Scientist: What is the target?

Colleague: A bacterial protein containing a cro/C1-type helix-turn-helix domain. Its site combines arginines and leucines from an early helix with a later helix and loop bearing glutamates and more leucines.

Scientist: Here is the target sequence: MTEPLPSSSLGPALRRWRLLHRVKQTHAAELLGVAQSTISRWESGTQALLVEERARLERLLGARLEAAADQALARLVEANPQPVHLICDLTHRLLACSPARAAQFGVPLGELLDRSLWPYCSEEILRQEATLEELGWRELLAPPALEFASGANASAIVPIRRSRCRWTRMTLSDGRAVRLVETL

And the starting design, a 72-residue minibinder: RKLSDEISEKIERLAERMIRIARRIGKKPTEKDIRYFFFRTLDEIDDDDDDDVDVDEQLEAFRRAVRRLLRR

Structure prediction before any mutation:
Amino acid sequence: MTEPLPSSSLGPALRRWRLLHRVKQTHAAELLGVAQSTISRWESGTQALLVEERARLERLLGARLEAAADQALARLVEANPQPVHLICDLTHRLLACSPARAAQFGVPLGELLDRSLWPYCSEEILRQEATLEELGWRELLAPPALEFASGANASAIVPIRRSRCRWTRMTLSDGRAVRLVETL
Amino acid sequence: RKLSDEISEKIERLAERMIRIARRIGKKPTEKDIRYFFFRTLDEIDDDDDDDVDVDEQLEAFRRAVRRLLRR
Repeated sequence: MTEPLPSSSLGPALRRWRLLHRVKQTHAAELLGVAQSTISRWESGTQALLVEERARLERLLGARLEAAADQALARLVEANPQPVHLICDLTHRLLACSPARAAQFGVPLGELLDRSLWPYCSEEILRQEATLEELGWRELLAPPALEFASGANASAIVPIRRSRCRWTRMTLSDGRAVRLVETL
Repeated sequence: RKLSDEISEKIERLAERMIRIARRIGKKPTEKDIRYFFFRTLDEIDDDDDDDVDVDEQLEAFRRAVRRLLRR
């Protein structure tokens, strides 16, 4: 199951990561196994990412539950009696899921873990995602939670029904962002 | 220290954006908020990566712009 992410979002994220860590484009190229000119074109958006290149960027930039506190957050999500799940805020990869939400999936949870849920967004979720830049979602230290109504999607794999959603951005121990998604 | 006119304009735009968002939220940004916002938007300011980037000067210019706009 291929779950593409808009390649334009990864390029700016790579540039931010590079600048924050004081990594030059040539060093990023070495880390990612590409030419420096490829890094430059990814960051400027003038070259599309191949599937393998996207996967490498997502591994570099995406949130992972590595520290004990991050893993404890995942366990709290997994123990939650309500339909909730945790995704990487950048890649939409599923990191943790409550039993109530997992029971709604049309496939075993293990097939969805570490996979992007982006292909399953409802129209309303796509519209809400598009507003995040104007709201400063990724740029604020502690953005307010967002509540909105979602309509249904057409997926039998990750069904979404008409419901209210709440998004809460959280920061992991290494500074990467995750999103708690609650069905209210 | 001597930021180009282009970079100064970008910093001013980002400060205006941060203030607009802070007013919508109704919360005065702390020094941590200002620093975090700057580094999350650094890719919108720096022309490219070279050795000449003076992130500290850009951060200070951003802080000054934010504080100035807060007083309005």

What is the evidence?

Colleague: All structures and outcomes are computational predictions, and nothing has been measured in an assay.

Scientist: What does R40Q do, in the binder's second helix?

Colleague: Arg40 lies against target Glu139 and hydrogen-bonds to the backbone of target Arg138, but sits near the target's positive Arg16. With the edit, the modelled interface improves, making this mutant the running best. Gln40 still meets Glu139 and bonds to Arg138 through its own backbone. Relief of charge repulsion probably outweighs the loss of polar links from binder Arg17 and Asp51.

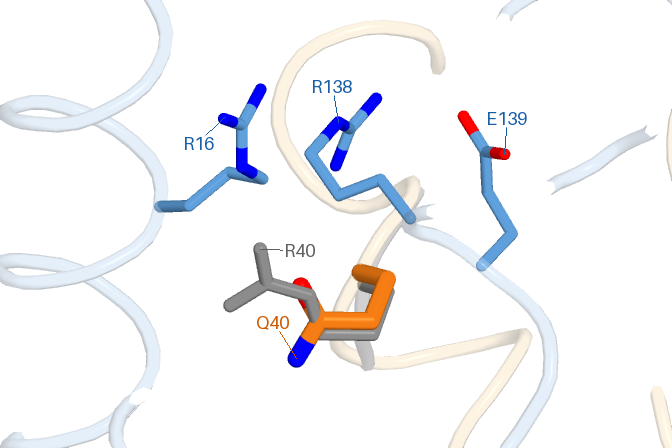
R40Q near target Arg16, Arg138 and Glu139, with the old side chain gray, the new one orange and target residues blue. Here and below, any dashes link polar atoms that lie close in one sampled model; the text counts only contacts that most of the models share.

Scientist: And Q40D at the same position?

Colleague: Gln40 contacts target Arg138 and Glu139. Aspartate is predicted to be severely damaging, and no reliable binding arrangement emerges. A negative charge beside Glu139 is the likely trouble, so Gln40 stays.

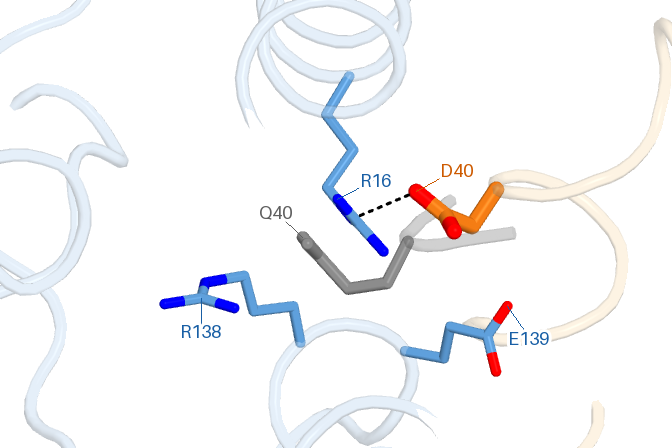
Q40D with target Arg16, Arg138 and Glu139.

Scientist: What about D43M, further along that helix?

Colleague: Asp43 rests against target Arg15 and Arg16, forming a salt bridge with the latter. The mutant ranks far worse. Methionine touches both arginines and target Pro12, but cannot pair with a charge, and hydrogen bonds from binder Tyr36 and Gln40 also disappear. Hydrophobic contact seems a poor substitute here.

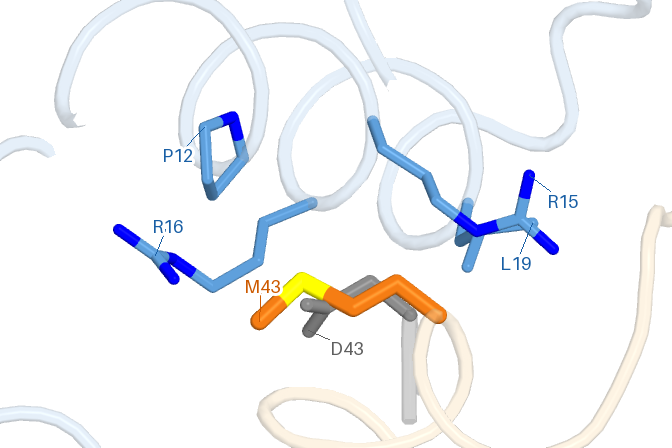
D43M with target Pro12, Arg15, Arg16 and Leu19.

Scientist: How does I21L fare, in the first helix?

Colleague: Ile21 sits against target Leu135 and Leu140. The edit is computed to be favorable and joins R40Q in the running best. Leu21 contacts target Leu135 and Gly136, while binder Asp33 now reaches target Leu141. Leucine branches further from the backbone and generally suits helices better, which may help it settle on this patch.

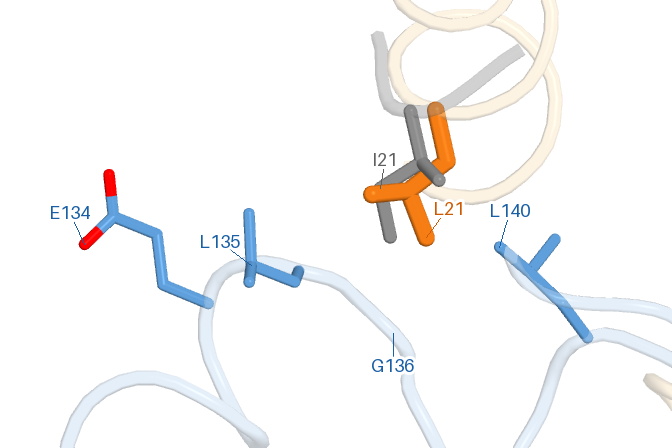
I21L with target Glu134, Leu135, Gly136 and Leu140.

Scientist: What happens with D43N?

Colleague: Asp43 now touches target Pro12, Arg15 and Arg16, still with its salt bridge. With the edit, the modelled interface deteriorates. Asn43 retains contact only with Arg15. Since asparagine is nearly the same shape but neutral, the missing charge is the likely cause.

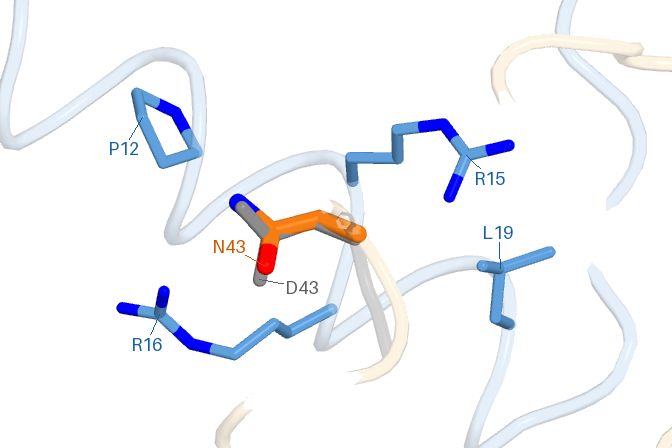
D43N with target Pro12, Arg15, Arg16 and Leu19.

Scientist: And D52E, in the binder's acidic loop?

Colleague: Asp52 has no lasting contact with the target. The edit is predicted to be tolerated, without displacing the running best. Glu52 stays clear too, and although binder Asp51 regains a salt bridge to target Lys24, that brings no evident benefit.

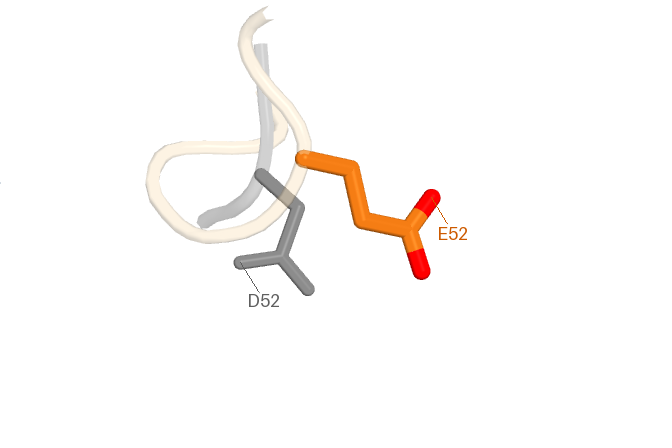
D52E, with no target residue near enough to draw.

Scientist: What does R17Q do, back in the first helix?

Colleague: Arg17 forms a salt bridge with target Glu139. Replacing it is predicted to destabilize the complex. Gln17 makes no persistent contact with the target, presumably lacking both the reach and the charge to hold that glutamate.

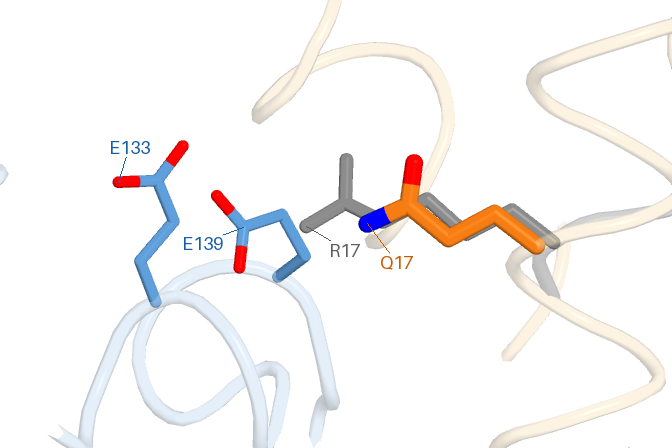
R17Q with target Glu133 and Glu139.

Scientist: Consider D33I, in the second helix.

Colleague: Asp33 touches target Leu141. Isoleucine is computed to be highly unfavorable, leaving the binder without a dependable placement. The contacts don't explain this, since a hydrophobic residue might seem a natural partner for leucine.

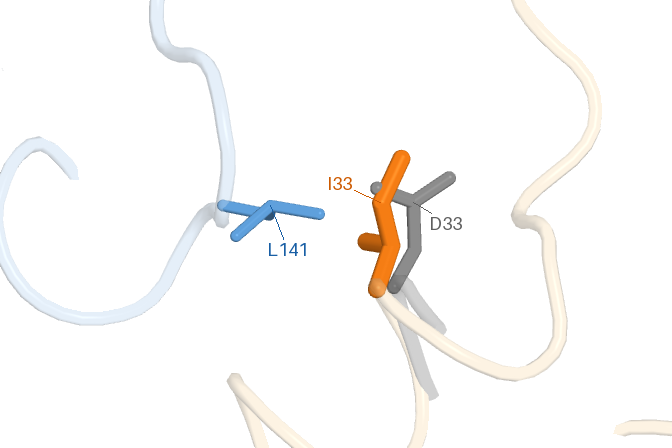
D33I, overlaid on the earlier design's pose, with target Leu141.

Scientist: How about D43F?

Colleague: Asp43 lies by target Pro12 and Arg15 and pairs with Arg16. This mutant ranks worse. Phenylalanine touches the same residues and adds a backbone hydrogen bond to Arg15, but the salt bridge goes, as do hydrogen bonds from binder Arg24 and Gln40. As with methionine and asparagine, a neutral side chain apparently serves these arginines less well.

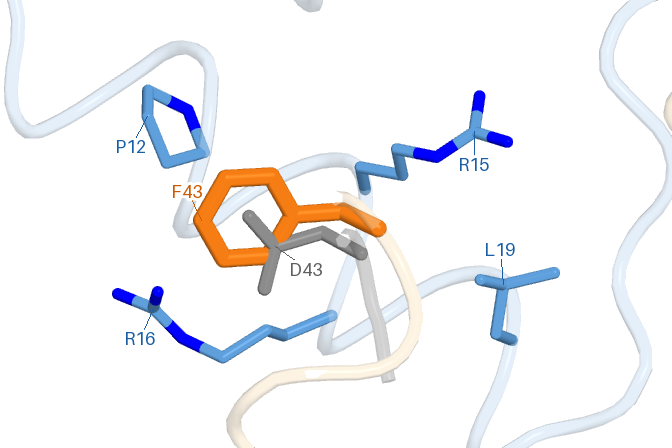
D43F with target Pro12, Arg15, Arg16 and Leu19.

Scientist: What about R17V/L21F together?

Colleague: Arg17 pairs with target Glu139, and Leu21 meets target Leu135 and Gly136. The combination is predicted to be very damaging, and the model cannot place the binder with confidence. Valine cannot form the salt bridge and phenylalanine may crowd the patch, but their effects can't be separated.

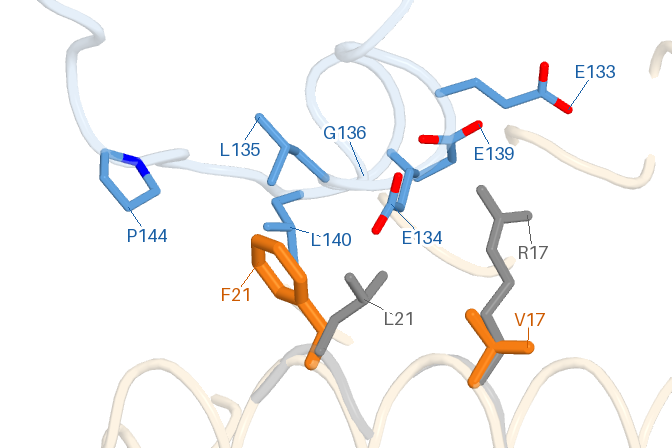
R17V/L21F, overlaid on the earlier design's pose, with target residues including Glu133, Leu135, Gly136 and Glu139.

Scientist: And L21I/D46Q?

Colleague: Leu21 contacts target Leu135 and Gly136, while Asp46, in the loop, bonds through its backbone to target Arg15. The mutant ranks about level, so the running best stands. Ile21 returns to target Leu135 and Leu140, and Gln46 keeps the backbone bond. Binder Asp43 loses its salt bridge to target Arg16 as binder Asp48 gains one to Arg15, so gains and losses may cancel.

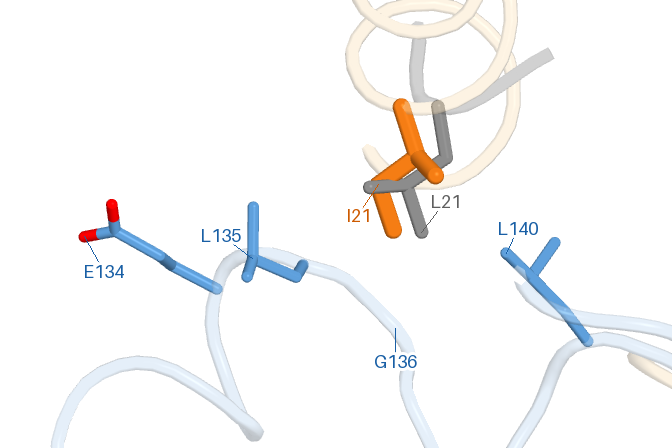
The L21I edit with target Glu134, Leu135, Gly136 and Leu140.

Scientist: What does F37V do, in the second helix?

Colleague: Phe37 lies against target Glu139. With valine, the modelled interface deteriorates sharply, and no trustworthy arrangement remains. The small, branched side chain probably cannot replace the ring's broad surface.

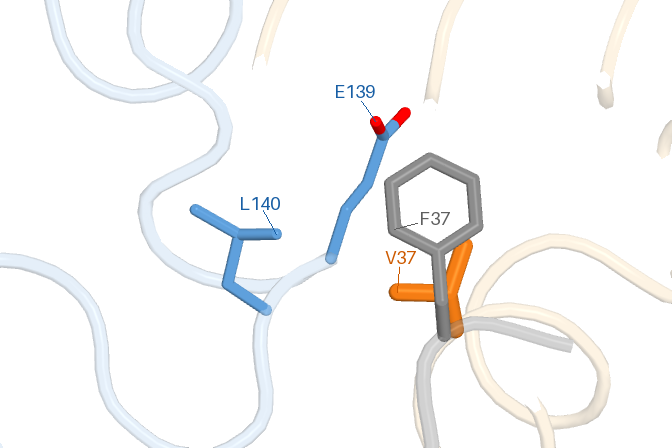
F37V with target Glu139 and Leu140.

Scientist: And D56E, in the third helix?

Colleague: Asp56 makes a salt bridge with target Arg22. The edit is computed to be neutral and isn't kept. Glu56 only grazes Arg22, and binder Val53 leaves target Leu19, though binder Arg17 regains its bond to the backbone of target Glu133. The salt bridge to Arg22 may contribute little.

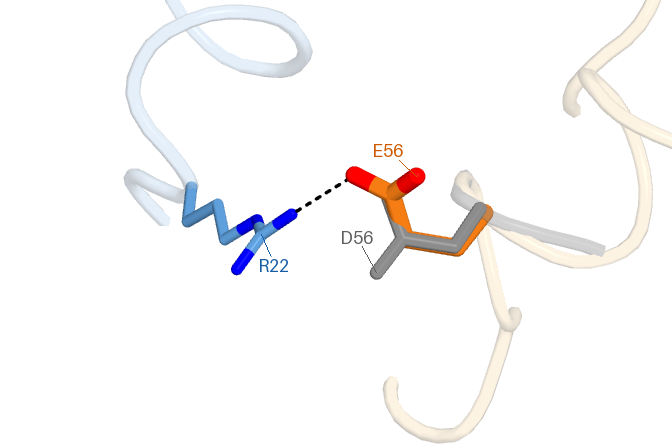
D56E with target Arg22.

Scientist: How does I25F fare, in the first helix?

Colleague: Ile25 touches target Leu140 and Pro144. Phenylalanine is predicted to be tolerated, with no advantage over the running best. It also reaches target Leu135, while binder Arg24 loses a hydrogen bond to the backbone of target Glu134. There seems to be room for a ring, but no net reward.

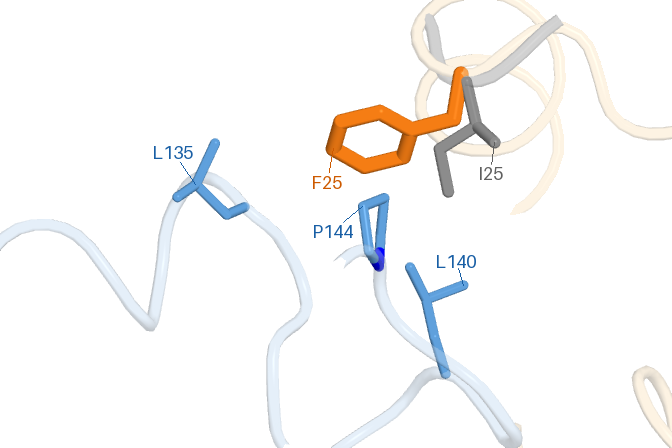
I25F with target Leu135, Leu140 and Pro144.

Scientist: What about T41V, in the second helix?

Colleague: Thr41 rests against target Glu139. The modelled interface is essentially as good as before, and the edit isn't carried forward. Similarly shaped valine keeps that contact, suggesting that threonine's hydroxyl is dispensable.

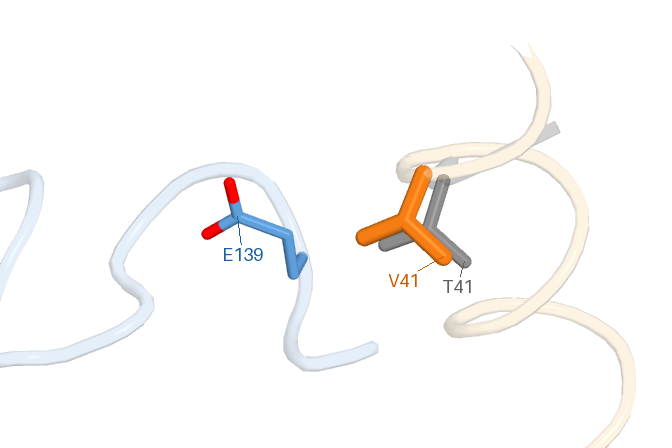
T41V with target Glu139.

Scientist: And F37I?

Colleague: Here the ring of Phe37 against target Glu139 gives way to isoleucine. That is predicted to destabilize the complex greatly, with no convincing placement of the binder. Like valine, isoleucine is hydrophobic, so the ring's size or flatness probably matters, whether for the interface or the binder's own fold.

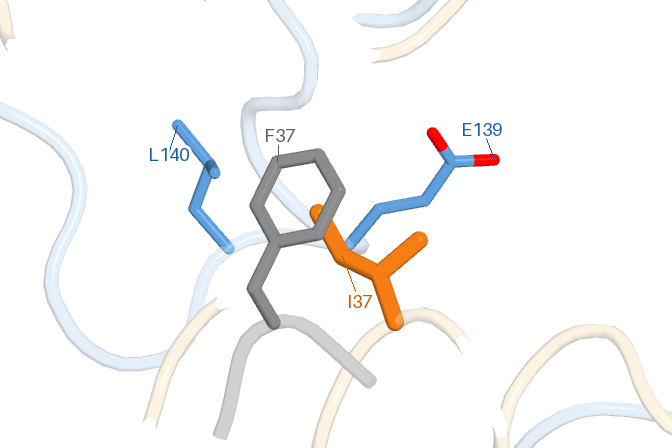
F37I with target Glu139 and Leu140.

Scientist: What happens with T41S/L42I?

Colleague: Thr41 meets target Glu139, and neighboring Leu42 meets target Leu19. The pair is predicted to be advantageous and becomes the running best. Ser41 just brushes target Arg16 and Glu139, while Ile42 contacts both Arg16 and Leu19. Binder Phe37 gains contact with target Leu140, Gln40 settles against target Arg138, and Arg17 bonds again to the backbone of target Glu133. The helix may seat more snugly, though neither edit can be credited alone.

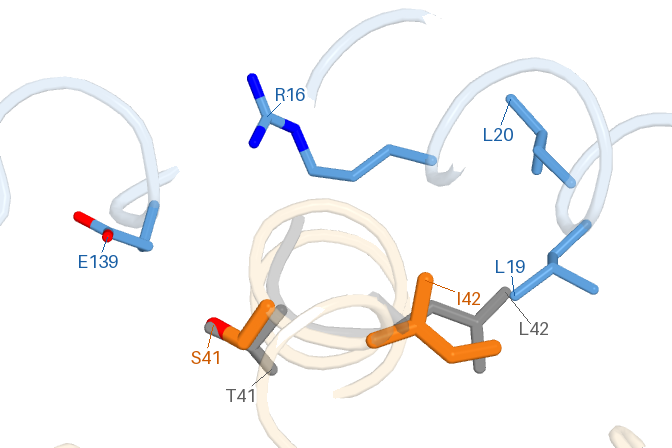
T41S/L42I with target Arg16, Leu19, Leu20 and Glu139.

Scientist: Which design is best overall?

Colleague: The one carrying I21L/R40Q/T41S/L42I. It ranks far better than the start, and its interface is predicted with confidence.

Its sequence is: RKLSDEISEKIERLAERMIRLARRIGKKPTEKDIRYFFFQSIDEIDDDDDDDVDVDEQLEAFRRAVRRLLRR

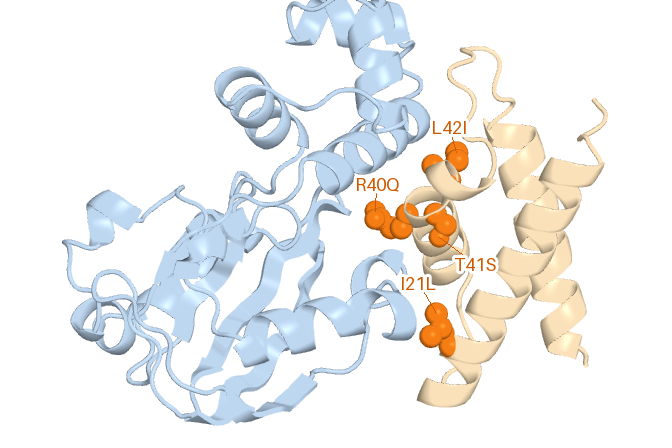
The final complex, with the target pale blue, the binder pale orange and side chains differing from the start as orange spheres.

Scientist: So what does this target want from a binder?

Colleague: The predictions favor matched charges around a hydrophobic contact surface. On the binder, that means positive Arg17 for target Glu139, negative Asp43 for target Arg16, and neutral, polar Gln40 where the target's opposite charges lie close together. They favor aromatic Phe37 against target Glu139 and Leu140, Leu21 against target Leu135, and Ser41 with Ile42, as a pair, near target Arg16 and Leu19. Binder Tyr36 and Phe39 also contact the target, but no edit probes them.

Binder positions 25, 52 and 56 accept the replacements tried without predicted gain. The predictions argue against neutralizing binder position 17 or 43, putting a charge, especially aspartate, at 40, swapping the ring at 37 for valine or isoleucine, and placing isoleucine at 33 just because a target leucine is nearby.